User: The target is a DUF1433 domain-containing protein from Bacillus.

Target sequence: MRKRYLFLIIVIILIFFGGYKYREHKNEQKEQVIKDKAEKVAIQYFKEQENLDITVTKFKFTPSDLGSIFVSGHVTTEPTRRILAVVNYKDNYKVESTGLDEEKK

Starting minibinder: SSPFKITLSEEREEFVRNHADRIAAALGKVFAEFGAKPSELLAPMGGPDPNDPDGLSFFFAIRRDGRIWLYIVDPDGDIEVILLQ

Structure prediction before any mutation:
Amino acid sequence: MRKRYLFLIIVIILIFFGGYKYREHKNEQKEQVIKDKAEKVAIQYFKEQENLDITVTKFKFTPSDLGSIFVSGHVTTEPTRRILAVVNYKDNYKVESTGLDEEKK
Amino acid sequence: SSPFKITLSEEREEFVRNHADRIAAALGKVFAEFGAKPSELLAPMGGPDPNDPDGLSFFFAIRRDGRIWLYIVDPDGDIEVILLQ
């Protein structure tokens, strides 16, 4: 009797732990797809609009209710010249705003 | 150092115009709570989708200490600060 209850408790714990791990893994895959697409549109934007080649170095998600990801980096040939793109991945990856350090020279 | 220039899309510029009073109120909370100055504000960078109540937060890029910070003001008035650059 006690041995069966202990077995059931252990199974329930394993089910919750397995469900937690599965959800965490799926979230990481979803985020990577968003990062990859956001990187592509940011690179394209700076090439087309500023004629700059950029190197992306960092991503920051906004809260999920805002639907945006911040793509950070620098001009490839000018590592101190920072760039930023705010990409709305819930609205066809539109570039909502950008930041760019002005050329120092 | 060189200015970090923020450029908004036309759609985002229209949003800022249409929500100016709400944006000003949210900025006031950031200035009051964190001692940020209006001269440090780079741009309002986002805000709510009118058709999505979950998108009611505003966020602002502020230059402080040589870095770019994001201040997110949620609908309850709570402020989150995130280092961007």

All structures and binding effects here are computed predictions, not measurements.

Are the binder substitutions G55A and Q85N likely to strengthen binding?

Reply: No, they are predicted to be neutral, so the starting design remains the baseline. Binder position 55 has no stable target contact as glycine or alanine. The shorter Asn85 still rests against target Arg82 but loses glutamine's hydrogen bond to the target's Ile83 backbone.

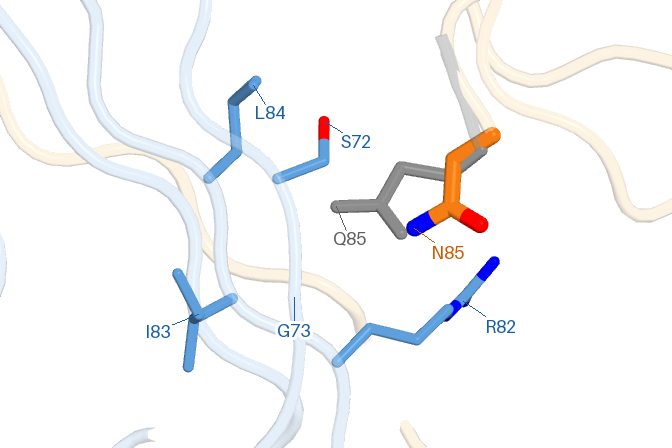
Q85N near target Arg82 and Ile83, with the old side chain gray, the new one orange and target residues blue. These views use one predicted model apiece and draw its polar contacts as dashes; the description keeps to bonds found in a majority of the models.

User: Do S2R and F4E hurt binding?

Reply: Yes, predicted binding is weaker. Binder Ser2 only grazes the target, but Phe4 lies across target Arg82 to Leu84 and Gly99 to Asp101. A charge may suit that partly nonpolar patch poorly, though the mutant has no reliable pose and neither substitution is isolated.

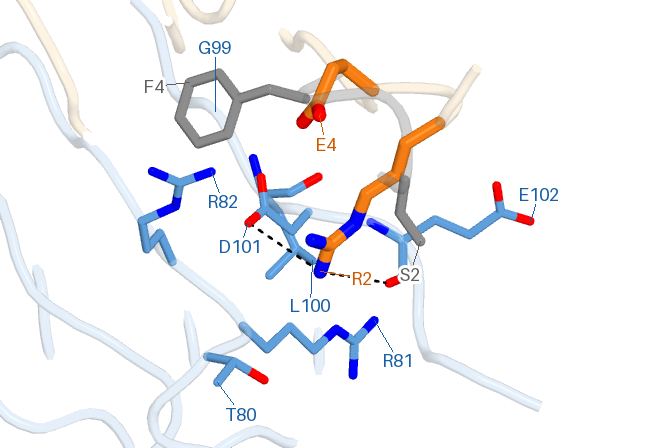
F4E and S2R near target Arg82 and Gly99 to Glu102.

User: Do R12D and Q85R strengthen binding?

Reply: No, binding is predicted to get far weaker. Binder Arg12 forms a salt bridge with target Glu96, while binder Gln85 lies against target Arg82. Each substitution could bring like charges together, but there is no dependable pose to confirm that.

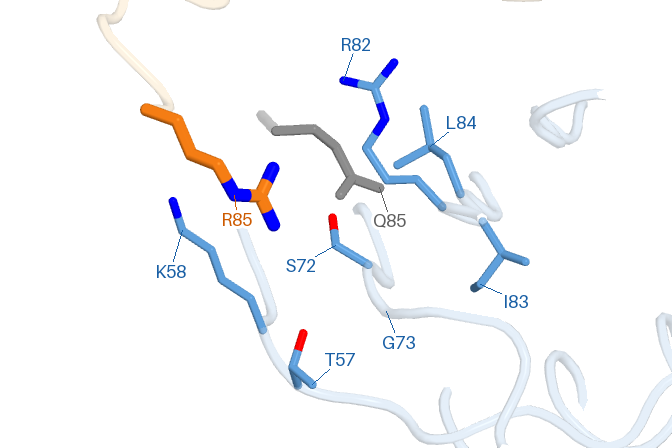
Q85R laid onto the baseline's pose, near target Lys58, Ser72 and Arg82.

User: Predict the consequence of E11I and R12Y for target engagement.

Reply: Weaker engagement is expected. In the baseline's helix, Glu11 forms a salt bridge with target Lys94, as Arg12 does with target Glu96. Uncharged replacements can make neither, which may outweigh removing Glu11's charge from beside target Asp91 and Glu96. The mutant's placement is uncertain.

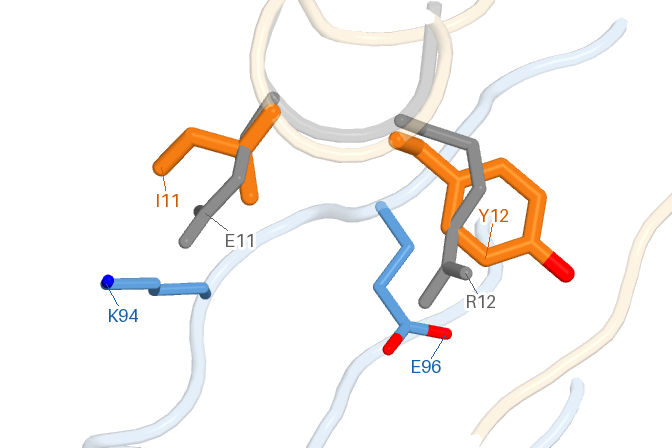
R12Y and E11I with target Lys94 and Glu96.

User: How does the mutant with F59I and L70H stack up against the baseline?

Reply: Behind it in predicted binding. Phe59 and Leu70, on the binder's strands, both touch target Phe70, and Phe59 also reaches target Leu66. Shrinking one and making the other more polar plausibly spoils this hydrophobic cluster, although no trustworthy pose emerges.

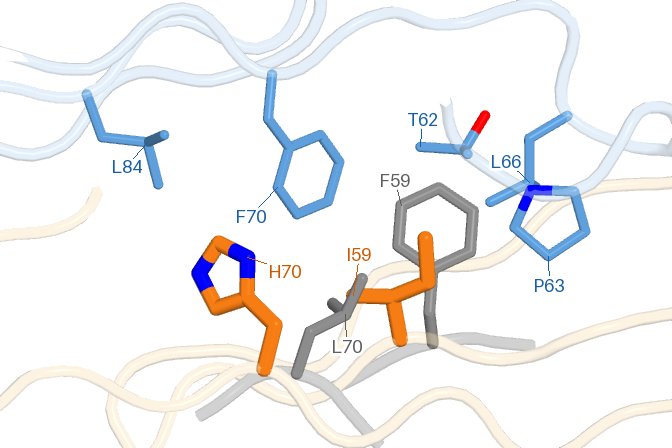
F59I and L70H near target Leu66, Phe70 and Leu84.

User: Will the target be bound less tightly after F4I and I72L?

Reply: No, about equally tightly in the prediction, so the baseline stands. Of Phe4's broad patch, binder Ile4 keeps only target Gly99 and Leu100, and binder position 72 lets go of target Pro63. The pose shifts and binder Leu8 meets target Ser97, perhaps compensating.

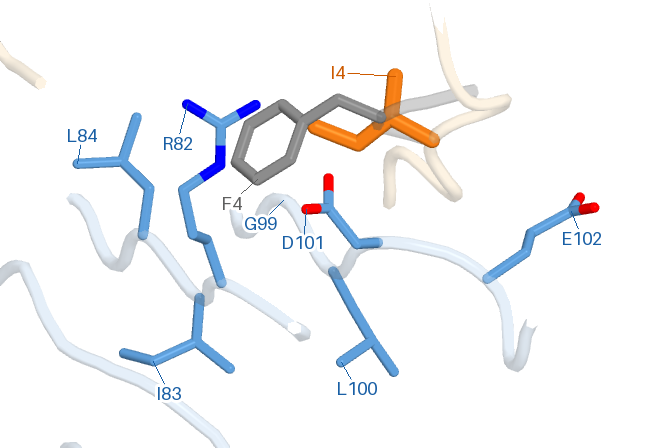
F4I in the double mutant, near target Arg82, Gly99 and Leu100.

User: Is F4I alone likely to strengthen binding?

Reply: No, it is predicted to be neutral, and Phe4 stays. Binder Ile4 only brushes target Gly99 to Glu102, while binder Leu8 and Ile72 pick up target Ser97 and Leu66 respectively. The aromatic ring seems dispensable despite its extensive contacts.

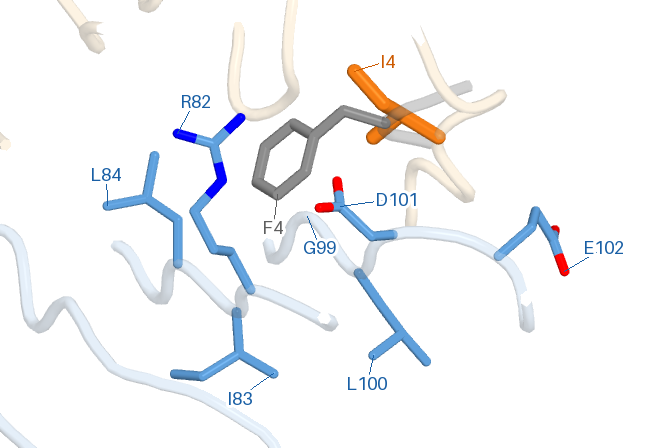
F4I alone, near target Arg82 to Leu84 and Gly99 to Glu102.

User: Do G47K and S57Y hurt binding?

Reply: No, they are predicted to help greatly, and this mutant becomes the baseline. Binder Gly47 has no lasting target contact, whereas Lys47 forms a salt bridge with target Glu96 and hydrogen bonds to target Ser68 and the Leu66 backbone. Binder Tyr57 keeps serine's contact with target Leu66 and adds packing and a hydrogen bond at target Ser64.

The longer side chains apparently reach polar partners that the small ones cannot, outweighing losses such as the salt bridge from binder Glu11 to target Lys94. Their separate contributions are unknown.

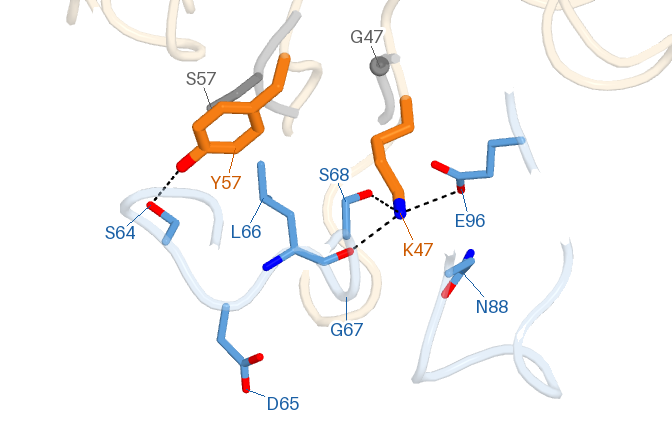
G47K and S57Y with target Ser64, Leu66, Ser68 and Glu96.

User: Do I72L and I82E strengthen binding?

Reply: No, modelled binding gets weaker. Binder Leu72 still touches target Pro63. Binder Glu82 gains a salt bridge with target Lys60 but gives up isoleucine's contact with Pro63, and binder Tyr57 loses its hydrogen bond to target Ser64. The new charge pair may not repay those losses.

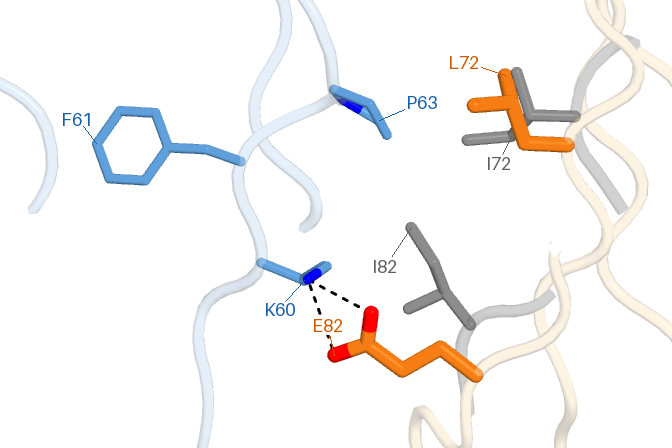
I82E and I72L near target Lys60 and Pro63.

User: What does I23M mean for target engagement?

Reply: Essentially no change is expected, and it is not kept. Position 23 sits in the binder's helix and makes no persistent target contact with either side chain.

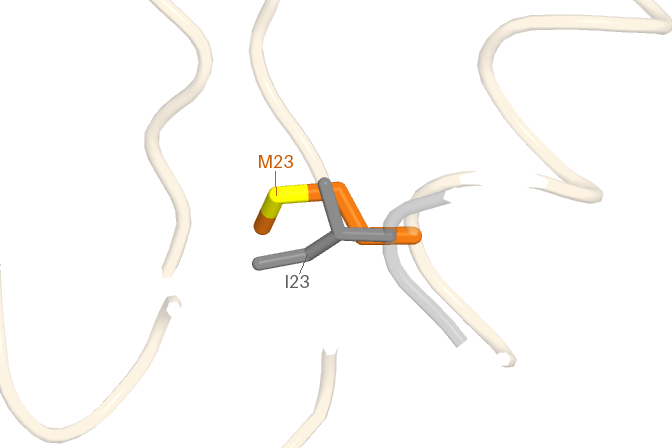
I23M, with no target residue close enough to draw.

User: How does the mutant with K5I and T7E compare with the baseline?

Reply: Far behind it in predicted binding. Binder positions 5 and 7, on the first strand, keep their backbone hydrogen bonds to target Leu100 and Thr98. However, Glu7 sits near target Glu50, and the positive Lys5 is gone. Charge repulsion is a plausible cause, though either substitution could contribute.

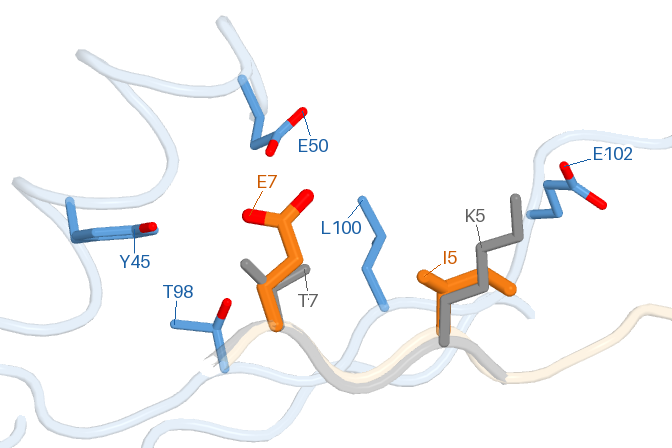
T7E and K5I near target Glu50, Thr98 and Leu100.

User: Will the target be bound less tightly after Q85N alone?

Reply: No, predicted binding is about as tight, and Gln85 stays. On this baseline, either amide at the binder's end touches target Arg82 and hydrogen bonds to the backbones of target Gly73 and Ile83. Asparagine gives up contact with target Ser72, apparently at little cost.

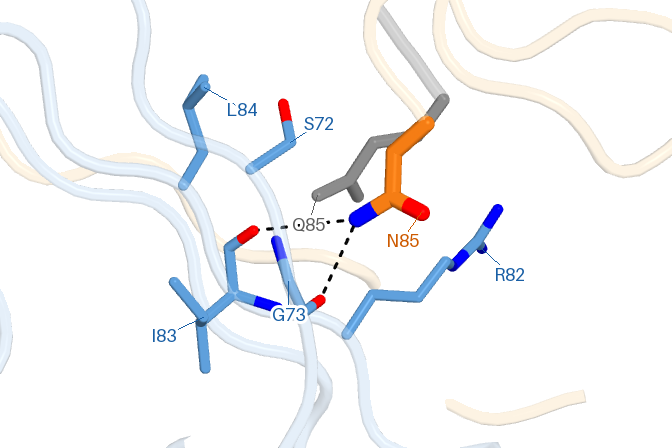
Q85N with target Ser72, Gly73, Arg82 and Ile83.

User: Is I82M likely to strengthen binding?

Reply: No, the computed effect is neutral, so the baseline is unchanged. Binder Met82 stays against target Lys60 and loses target Pro63, suggesting that the proline contact from this position is not essential.

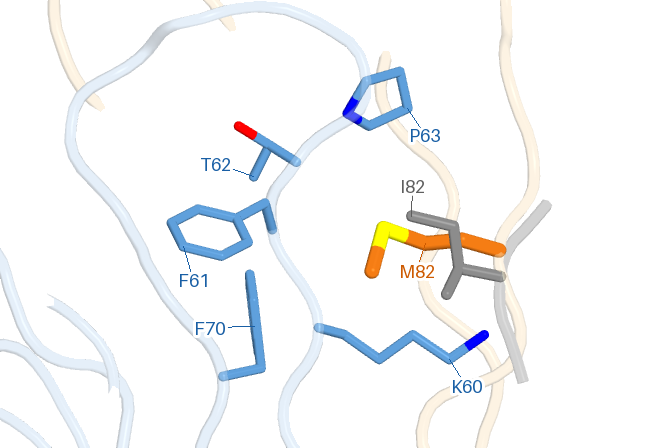
I82M near target Lys60, Pro63 and Phe70.

User: Do T7S and L84K hurt binding?

Reply: Yes, predicted binding suffers badly. Binder Thr7 bonds to target Thr98 through its backbone, which serine could also do. Binder Leu84 nestles against the target's Phe70 and Leu84, a greasy surface ill suited to lysine's charge. That makes L84K the likelier cause, but it is not isolated and the mutant's pose is unresolved.

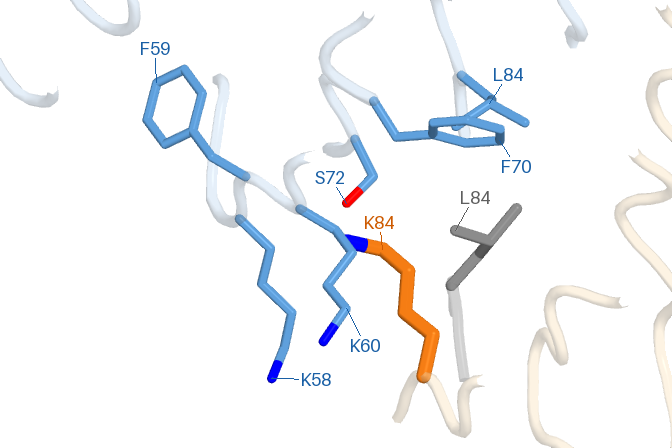
L84K near the target's Lys60, Phe70, Ser72 and Leu84.

User: Do S9Y and K47Y strengthen binding?

Reply: No, computed binding gets much weaker. Binder Ser9 hydrogen bonds to the backbone of target Glu96, while binder Lys47 pairs with its charge. Tyrosine might crowd the first site and cannot supply the salt bridge at the second, though no reliable structure shows what happens.

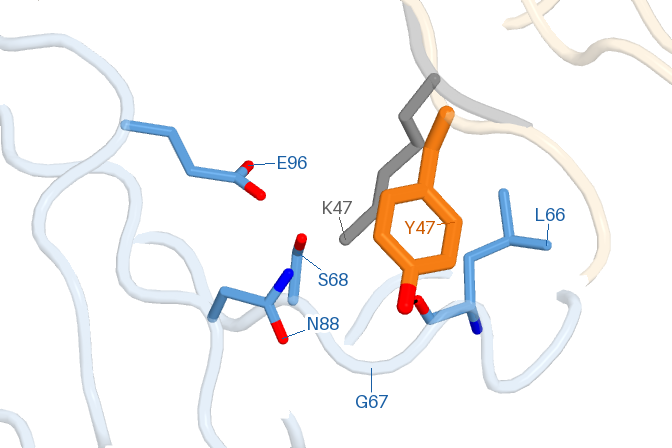
K47Y near target Leu66, Ser68 and Glu96.

User: Predict how P3Y and K5N affect target engagement.

Reply: Far weaker engagement is expected. Binder positions 3 and 5 retain their backbone hydrogen bonds to target Glu102 and Leu100, and Tyr3 also leans on Glu102. Elsewhere, binder Tyr57 loses target Ser64 and binder Ile82 loses target Pro63. The local contacts do not explain so large a drop.

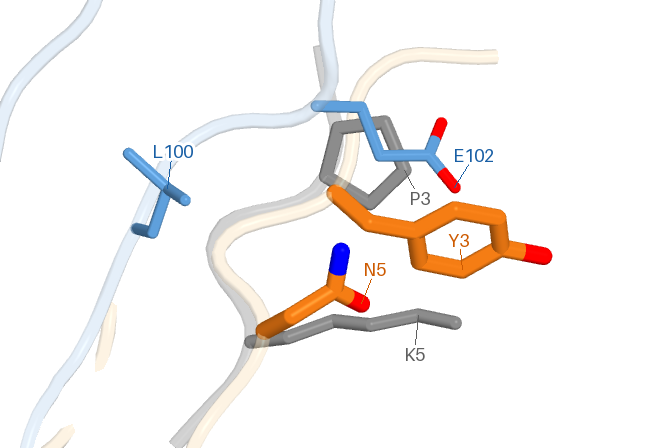
K5N and P3Y with target Leu100 and Glu102.

User: How does the mutant with I6V and A61L stack up?

Reply: Ahead in predicted binding, so it becomes the baseline. Binder position 6 only skims target Thr98 and Gly99 before and after. Binder Leu61, on the third strand, reaches target Leu84, which alanine does not. Extending the hydrophobic contact may explain the gain, although I6V could share the credit.

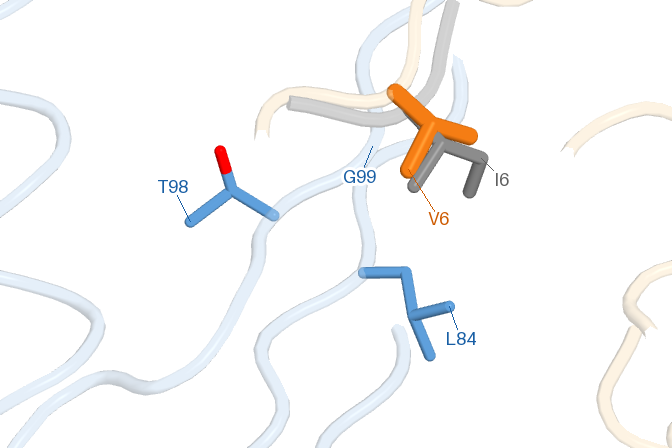
I6V near target Leu84, Thr98 and Gly99.

User: Will the target be bound less tightly after E80H and L84V?

Reply: Yes, less tightly by prediction. Binder His80 loses glutamate's contact with target Pro63. Binder Val84 keeps target Phe70 but loses the target's Lys60 and Leu84, along with a backbone hydrogen bond to target Ser72. Valine may be too short here, though the two effects cannot be separated.

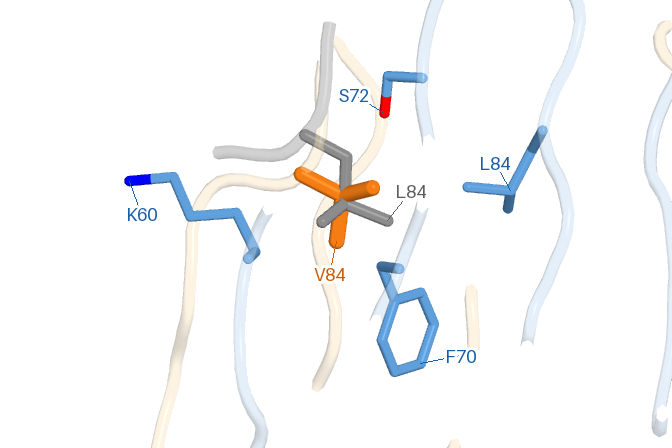
L84V with the target's Lys60, Phe70, Ser72 and Leu84.

User: Is R12Q likely to strengthen binding?

Reply: Yes, stronger binding is predicted, and the substitution is kept. In this baseline, binder Arg12 touches target Glu96 without the starting design's salt bridge, and Gln12 does the same. Binder Lys47 also regains packing against target Leu66, lost when I6V and A61L come in. With Lys47 already pairing with Glu96, another positive charge may be unnecessary, but the contacts only partly explain the gain.

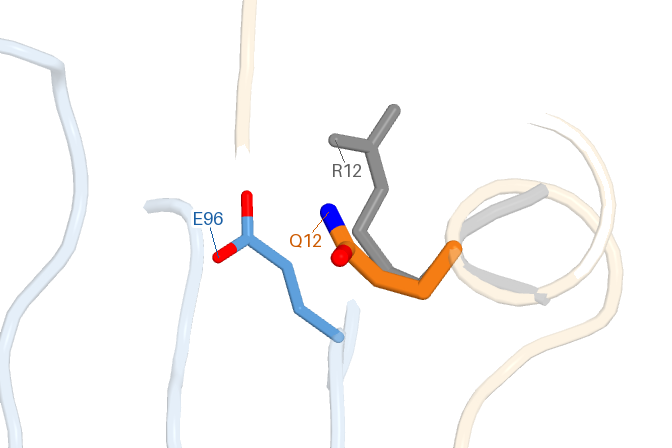
R12Q beside target Glu96.

User: Which design is best overall?

Reply: The one carrying I6V, R12Q, G47K, S57Y and A61L. It is predicted to bind far better than the start, with a confidently modelled interface.

Its sequence: SSPFKVTLSEEQEEFVRNHADRIAAALGKVFAEFGAKPSELLAPMGKPDPNDPDGLYFFFLIRRDGRIWLYIVDPDGDIEVILLQ

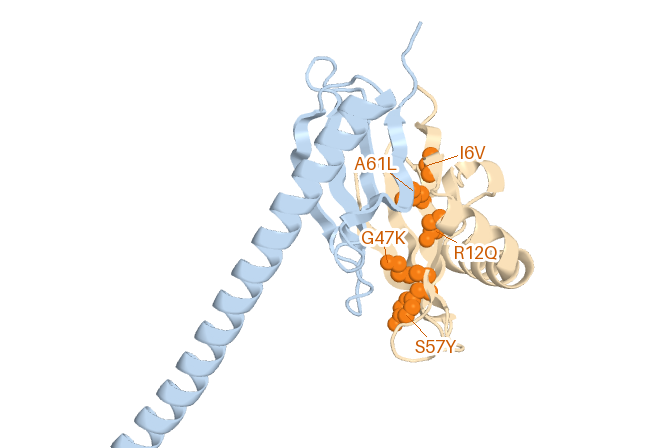
The whole final complex, with the target pale blue, the binder pale orange and side chains that differ from the start as orange spheres.

User: What does this target want from a binder?

Reply: The predictions favor backbone pairing from binder positions 3, 5, 7 and 9 to target Glu102, Leu100, Thr98 and Glu96. Side chains there seem to matter too, since mutants can keep those bonds and still fall far behind. Pro3, Lys5, Thr7 and Ser9 are the supported choices, with hydrophobic phenylalanine or isoleucine at position 4.

They also favor a nonpolar face, made of binder Phe59, Leu61, Leu70 and Leu84, over the target's Leu66, Phe70 and Leu84. Beside it, long side chains with polar tips together give the largest predicted gain: binder Lys47 reaching target Ser68 and Glu96, and binder Tyr57 reaching target Ser64. With Lys47 present, glutamine is preferred to arginine at binder position 12. Binder position 82 accepts isoleucine or methionine, and 85 accepts glutamine or asparagine.

What to avoid is less certain, because it comes from paired substitutions. The predictions argue against acidic residues at binder positions 4, 7, 12 and 82, arginine at 85 beside target Arg82, tyrosine at binder positions 9 and 47, and smaller, polar or charged side chains in the nonpolar face.